The surface this binder covers is mostly helical, a stretch of leucines, valines and other greasy side chains with tyrosines and lysines along its borders. It belongs to the RNase III domain of ribonuclease 3 from Nitratiruptor sp., and facing it is a minibinder of 64 residues in four helices.

Here is the target: LEEFEKKLGYSFEDKKLLKEALTHKSYKSPVNNERLEFLGDAVLDLVVGEYLFKKFPKANEGELSKLRASLVNEEGFAKLAQKLDIGKYIFISQAEENNQGRTKPSLLSNAFEAVMGAIYLEKG

And here is the starting binder: QPLTREEEARRFIREKAKTPSRLILGIMINAFLQAGNDEELPEFFGEERYQLLMDMYRDFVANQ

Computed backbone of the complex, before any changes:
Amino acid sequence: LEEFEKKLGYSFEDKKLLKEALTHKSYKSPVNNERLEFLGDAVLDLVVGEYLFKKFPKANEGELSKLRASLVNEEGFAKLAQKLDIGKYIFISQAEENNQGRTKPSLLSNAFEAVMGAIYLEKG
Amino acid sequence: QPLTREEEARRFIREKAKTPSRLILGIMINAFLQAGNDEELPEFFGEERYQLLMDMYRDFVANQ
């Protein structure tokens, strides 16, 4: 996971938190990334929303929502996750492995969001 | 993956991301800049998403 932290640009103080963020629900573990994904979704909405609010002070709510939606979605996060090669580092079941789970947009997006949620917990 | 762009982004995040919000932005920008040349980024992300990410990158760097 140290290699992933270098790509990410952030080194976790609690490595177990990073491992949790990378643990898909298919993996046999007492914890998985679903709660961190929930948090990360909210964090990314806020961070991108705050940026847009400040960047475009004359844009109405509908315009801001449309701009945020262009990035804050499964496809956008999956593409960012692909750039980080996140699929290499997720923990999935053998069944999910056999079903090309490491390249599925939903798994990539969820892991990306979960990692952001984990960072926010550590620094927020 | 241009080594200098990625290295610059990481150094910039480390030096300038002093709040959780700026840290998250910086990491998104770092991901955006990784593992590709500029000719492929608009096609990979789509023009609208690419332009937003580029705006975020330029604004992030300029806000030193």

Every structure and outcome we discuss is a computed prediction, untested at the bench. Each trial edits the best design so far, which we call the reference, and is judged against it.

We begin with R to D at position 10, M to V at position 28 and L to I at position 53. The arginine touches target K6 and G9, the methionine reaches L44, V48 and L71, and the leucine shares L71. The predicted loss is large, with no reliable placement of the binder. Valine may be too short for that hydrophobic patch, though any of the three could be responsible.

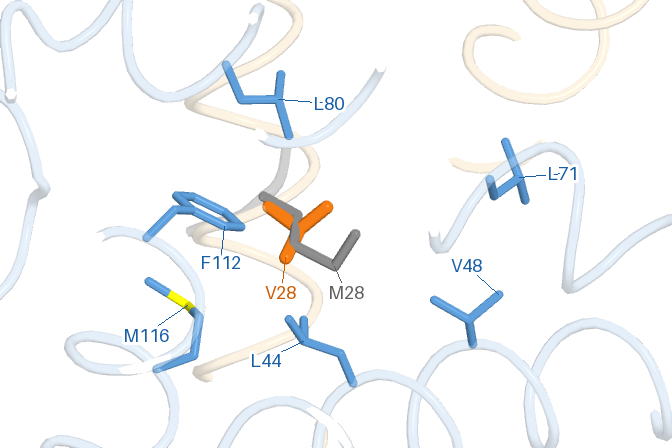
M to V at position 28 near target L44, V48 and L71, with the old side chain gray, the new one orange and target residues blue. The close-ups each come from a single predicted structure, whose polar contacts are dashed; the discussion ignores those that don't recur across predictions.

Next come F to W at position 45, R to Q at position 49 and D to E at position 59. The phenylalanine lies against target K79, L80 and K83, while the arginine and aspartate form salt bridges with E75 and K55. The modelled interaction gets much weaker. Glutamate preserves its bridge, but glutamine gives up target E75 and a backbone hydrogen bond to S70, and tryptophan loses K83, making those two the likelier culprits.

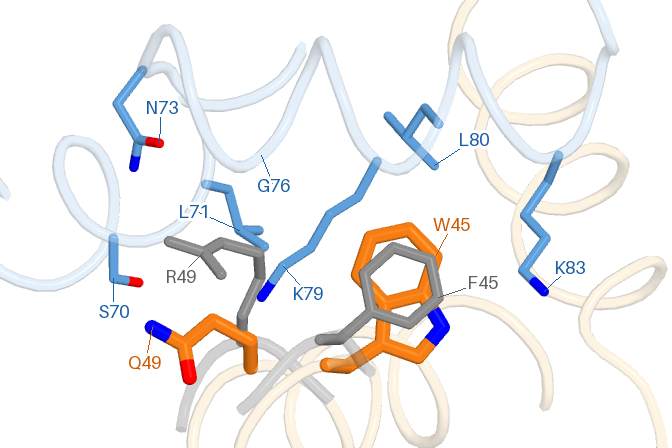
R to Q at position 49 and F to W at position 45, near target S70, L71, K79 and L80.

The third trial pairs I to K at position 13, which grazes target G9, with D to T at position 59, which hydrogen-bonds to target Y51 besides bridging to K55. We expect a far weaker binder, and no dependable complex emerges. Removing an acid and adding a lysine plausibly suits this lysine-rich surface poorly.

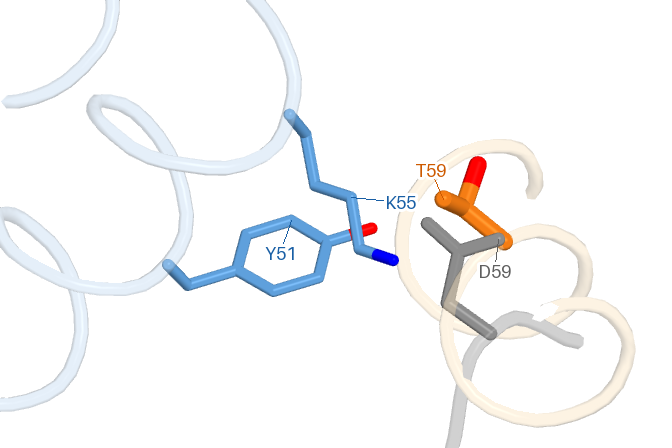
D to T at position 59, beside target Y51 and K55.

Within helix 4, we try L to Y at position 53, resting on target L71, and D to A at position 55, whose backbone bonds to target Y51. The pair is predicted to be tolerated, without improving on the reference. Tyrosine adds target L80, although binder M28 loses L71. The backbone bond survives, presumably because it needs no particular side chain.

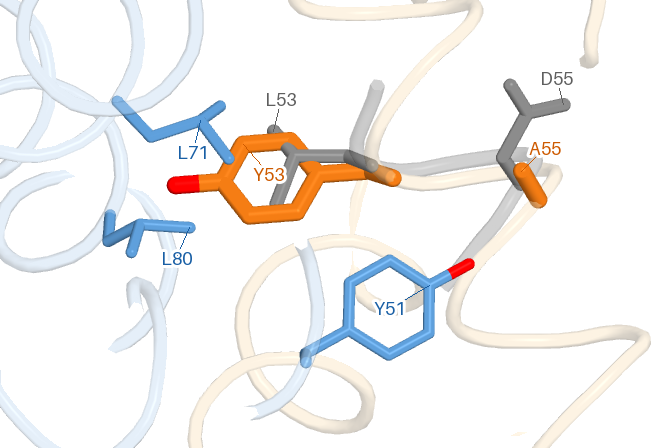
L to Y at position 53 and D to A at position 55, near target Y51, L71 and L80.

Now take E to K at position 6, L to V at position 25 and D to N at position 59. On the target, the glutamate brushes K7, the leucine covers V47 and the aspartate holds Y51 and K55. These edits are predicted to be severely damaging, leaving the binder's position uncertain. Asparagine cannot form a salt bridge, so charge is again a suspect.

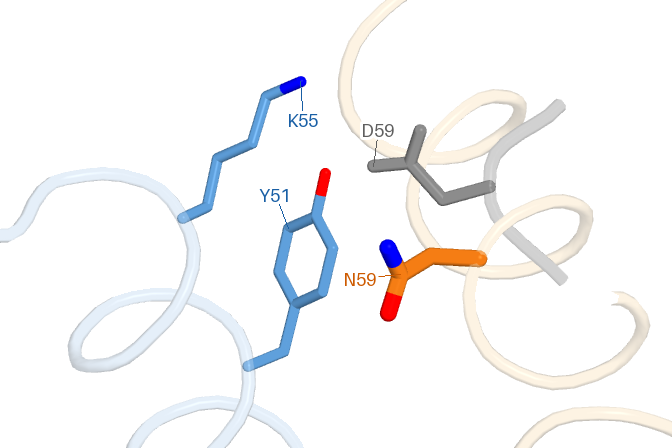
D to N at position 59, beside target Y51 and K55.

The sixth trial combines E to Q at position 6, near target K7, with I to V at position 24, among target V43, V47, M116 and I119. Predicted binding holds level, and the reference stays. Valine exchanges target I119 for Y120, suggesting that this site accepts a slightly smaller hydrophobic residue.

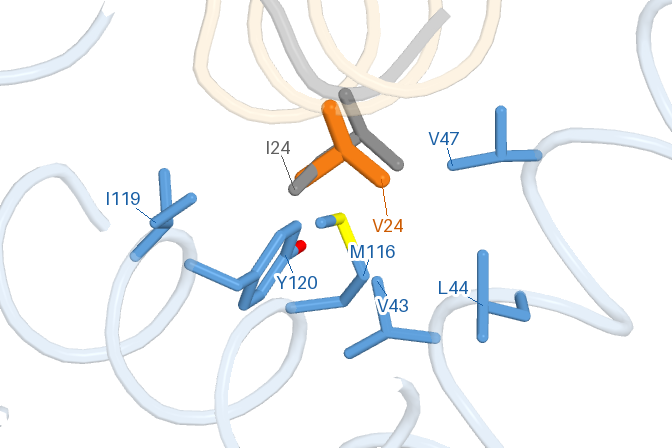
I to V at position 24, among target V43, V47, M116, I119 and Y120.

In helix 1, we make E to A at position 8, which has no steady partner, and R to Q at position 10, against target K6 and G9. The modelled interaction is essentially unchanged, so neither is kept. Glutamine hydrogen-bonds to the target backbone at K6 and K7, with no evident net benefit.

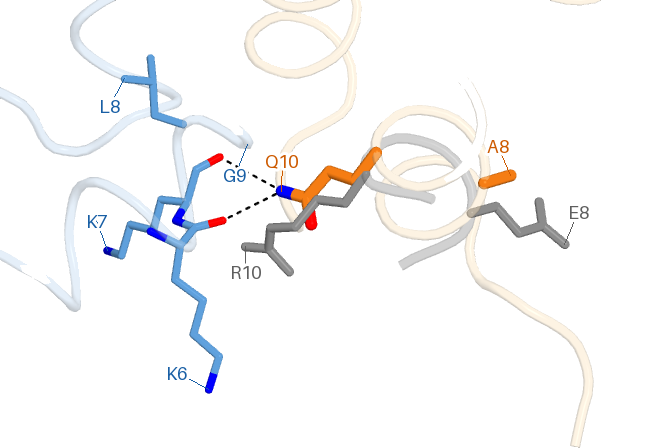
R to Q at position 10 and E to A at position 8, with target K6 through G9.

Then come L to F at position 23, nestled against target Y10, I119 and K123, and R to E at position 49, the partner of target E75. Together they are predicted to destabilize the complex greatly, and no trustworthy arrangement remains. Two acids could repel each other, and the ring may crowd its site.

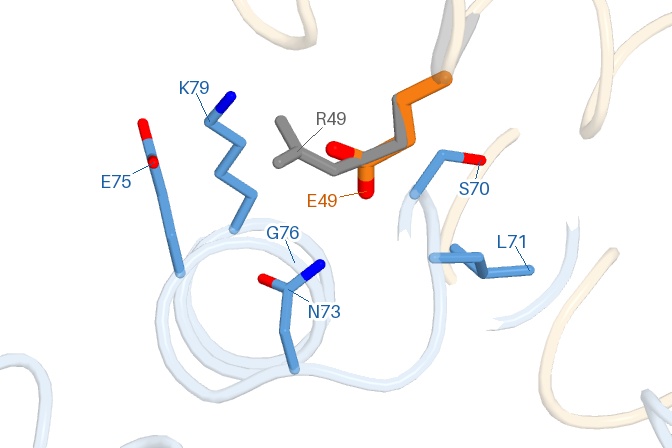
R to E at position 49, near target S70, L71 and E75.

The ninth trial revisits R to Q at position 10, beside target K6 and G9, with F to L at position 60, which lacks a lasting target contact. This brings a large predicted gain, and both edits enter the reference. Glutamine bonds to the backbone of target K6. Leucine stays off the interface, but binder D55 and M56 now touch target K55 and V48. Helix 4 may settle differently, though neither edit is tested alone.

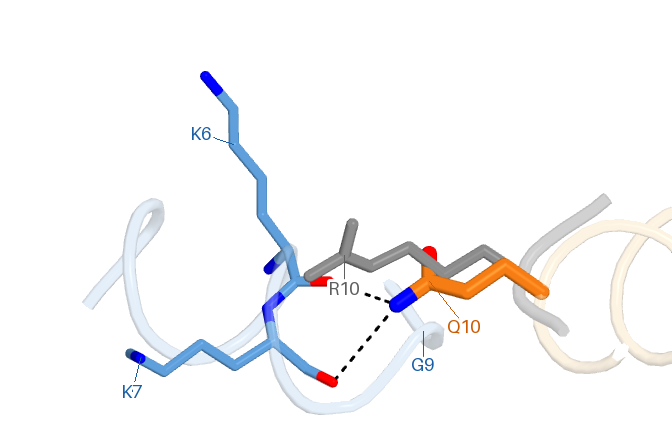
R to Q at position 10, near target K6, K7 and G9.

From there we try F to Y at position 45, against target K79, L80 and K83, and M to T at position 56, against target V48 and Y51. The result is expected to be a much weaker binder. Tyrosine loses K83, and threonine loses V48 and the backbone bond to Y51. Both sites may prefer nonpolar side chains.

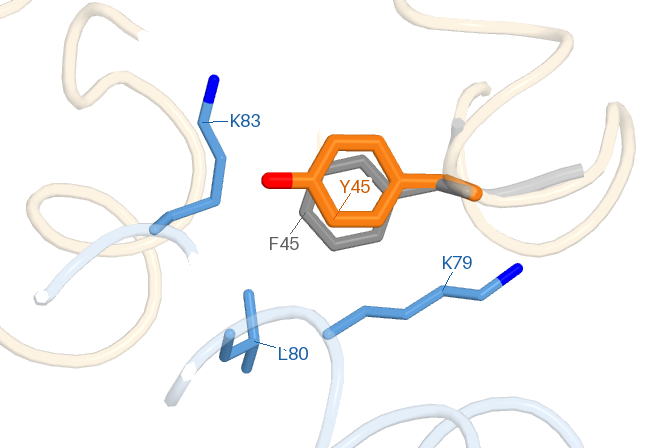
F to Y at position 45, near target K79, L80 and K83.

Consider L to M at position 25, on target V47 and Y51, with F to L at position 44, spanning target K79, Q82 and K83. The modelled interaction gets weaker. Methionine retains both partners, but leucine keeps only the backbone bond to K79, so the missing ring is the likelier cause.

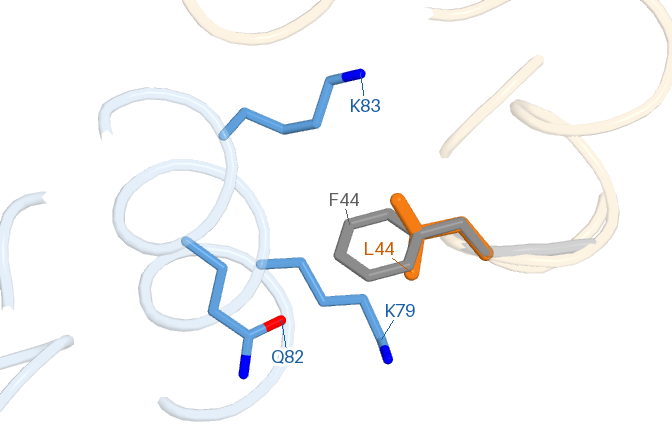
F to L at position 44, near target K79, Q82 and K83.

The twelfth trial makes Q to I at position 34, in a loop against target K83, and L to Y at position 53, on target L71. These are predicted to stabilize the complex, and we carry both forward. Isoleucine adds target L84, tyrosine adds L80, and binder L52 reaches target F56 and L67. The new hydrophobic packing probably outweighs contacts lost elsewhere.

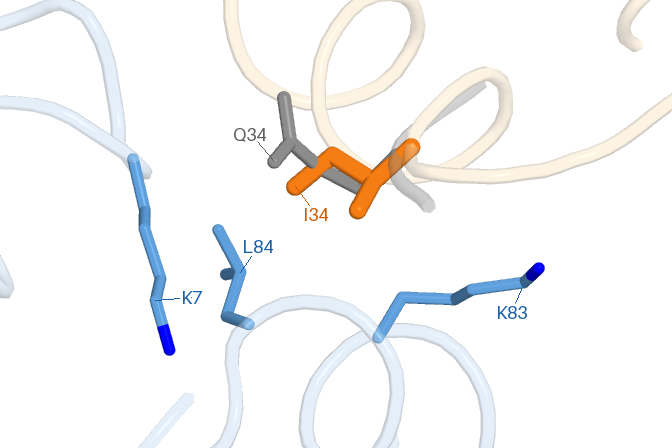
Q to I at position 34, near target K7, K83 and L84.

We turn to F to L at position 32, which skims target L80 and K83, and D to M at position 59, the partner of Y51 and K55. A large predicted loss follows. Methionine touches Y51 but supplies neither hydrogen bond nor salt bridge, and binder I34 loses its hold on the target. Either disruption could matter.

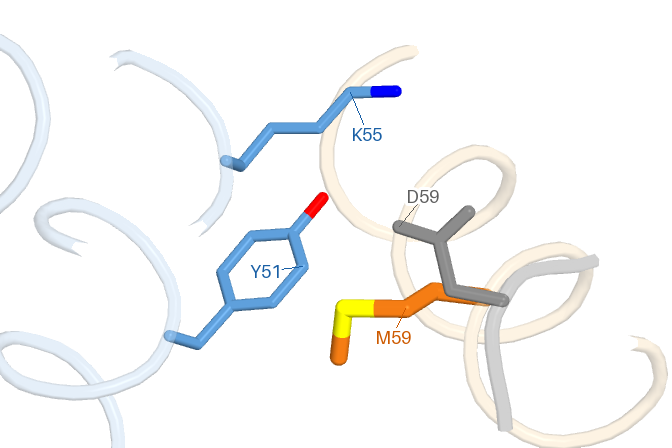
D to M at position 59, beside target Y51 and K55.

Next are E to A at position 8, off the interface, with A to G at position 35 and G to S at position 36, both lightly touching target K83. The predicted effect is neutral, and the reference stands. Serine hydrogen-bonds to K83 while binder I34 trades target L84 for K7, perhaps an even exchange.

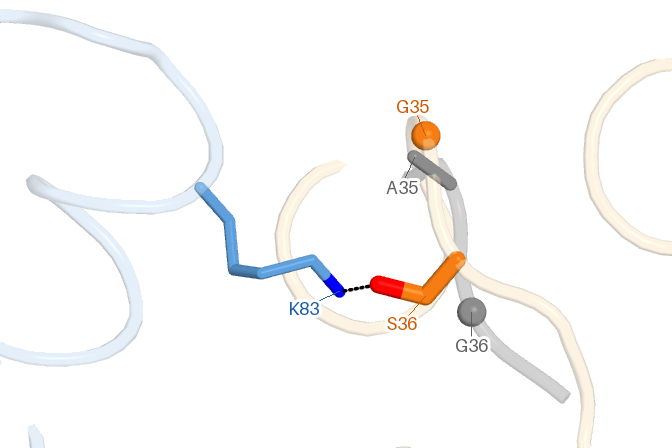
G to S at position 36 and A to G at position 35, beside target K83.

The fifteenth trial has P to I at position 20, I to W at position 27 and G to E at position 36. On the target, proline meets Y120 and G124, isoleucine sits among L8, Y10, M116 and I119, and glycine grazes K83. The set is predicted to be highly damaging. Tryptophan bonds to the backbone of target G9 but loses L8, and binder L23 loses target Y10 and I119. The bulky ring may displace its neighbor.

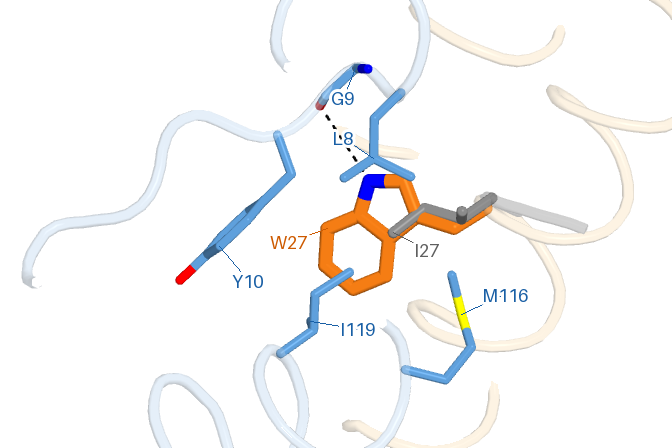
I to W at position 27, among target L8, Y10, M116 and I119.

Now we make L to P at position 23, against target Y10, I119 and K123, and F to E at position 45, against target K79, L80 and K83. The modelled interaction gets far weaker, with no convincing bound structure. Proline could distort helix 2, and glutamate would put a charge beside hydrophobic L80.

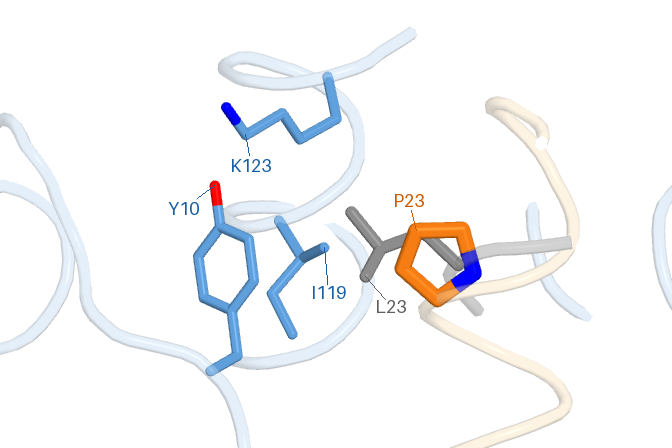
L to P at position 23, near target Y10, I119 and K123.

The next trial joins A to E at position 35, D to A at position 55 and A to L at position 62. The first site brushes target K83, the second touches target Y51 and K55, and the third has no steady partner. The combination is predicted to be advantageous and becomes the reference. None of the new residues makes a firm contact, but binder E40 gains a salt bridge to target K83. That may help, though the contacts do not reveal which edit matters.

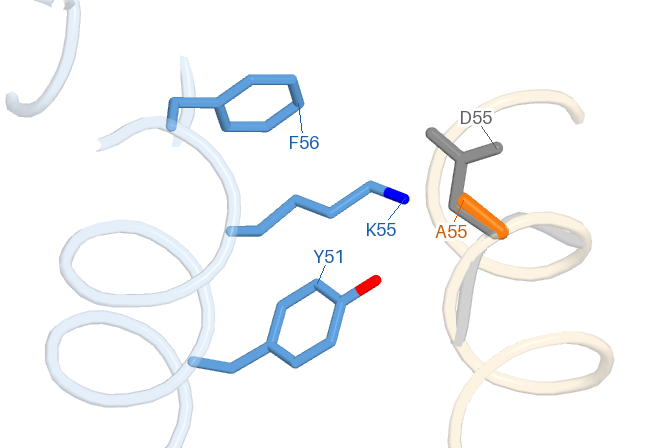
D to A at position 55, near target Y51, K55 and F56.

That design is the best overall, with a confidently modelled interface and a large predicted gain over the start. It carries Q10, I34, E35, Y53, A55, L60 and L62.

Its sequence is: QPLTREEEAQRFIREKAKTPSRLILGIMINAFLIEGNDEELPEFFGEERYQLYMAMYRDLVLNQ

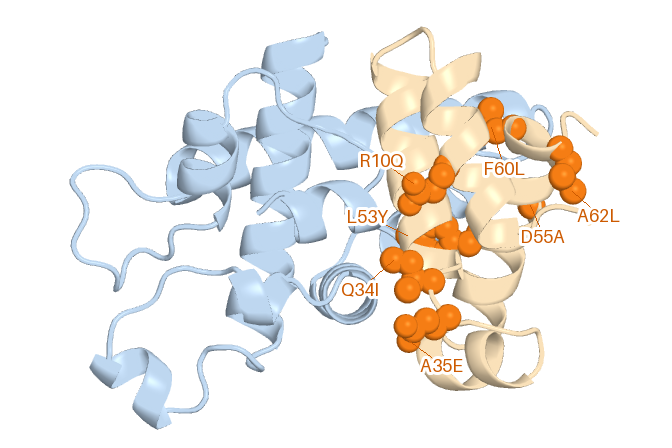
The whole final complex, with the target pale blue, the binder pale orange and side chains differing from the start as orange spheres.

So what does this target want? Our edits come in groups, so the preferences are inferred. The predictions favor a hydrophobic face on helix 2, built from binder L23, I24, L25, I27 and M28, with valine tolerated at 24. They favor phenylalanines at binder positions 44 and 45, against the target helix bearing K79 and K83, and broader packing from binder I34 and Y53, alongside L52 and M56.

Around that core, they favor binder R49 opposite target E75, binder D59 opposite target Y51 and K55, and binder E40 opposite target K83, with glutamine at 10 accompanied by leucine at 60. They argue against removing the charges at 49 or 59, putting proline or bulky rings into helix 2's contact face, and making the core's phenylalanines and methionines smaller or more polar.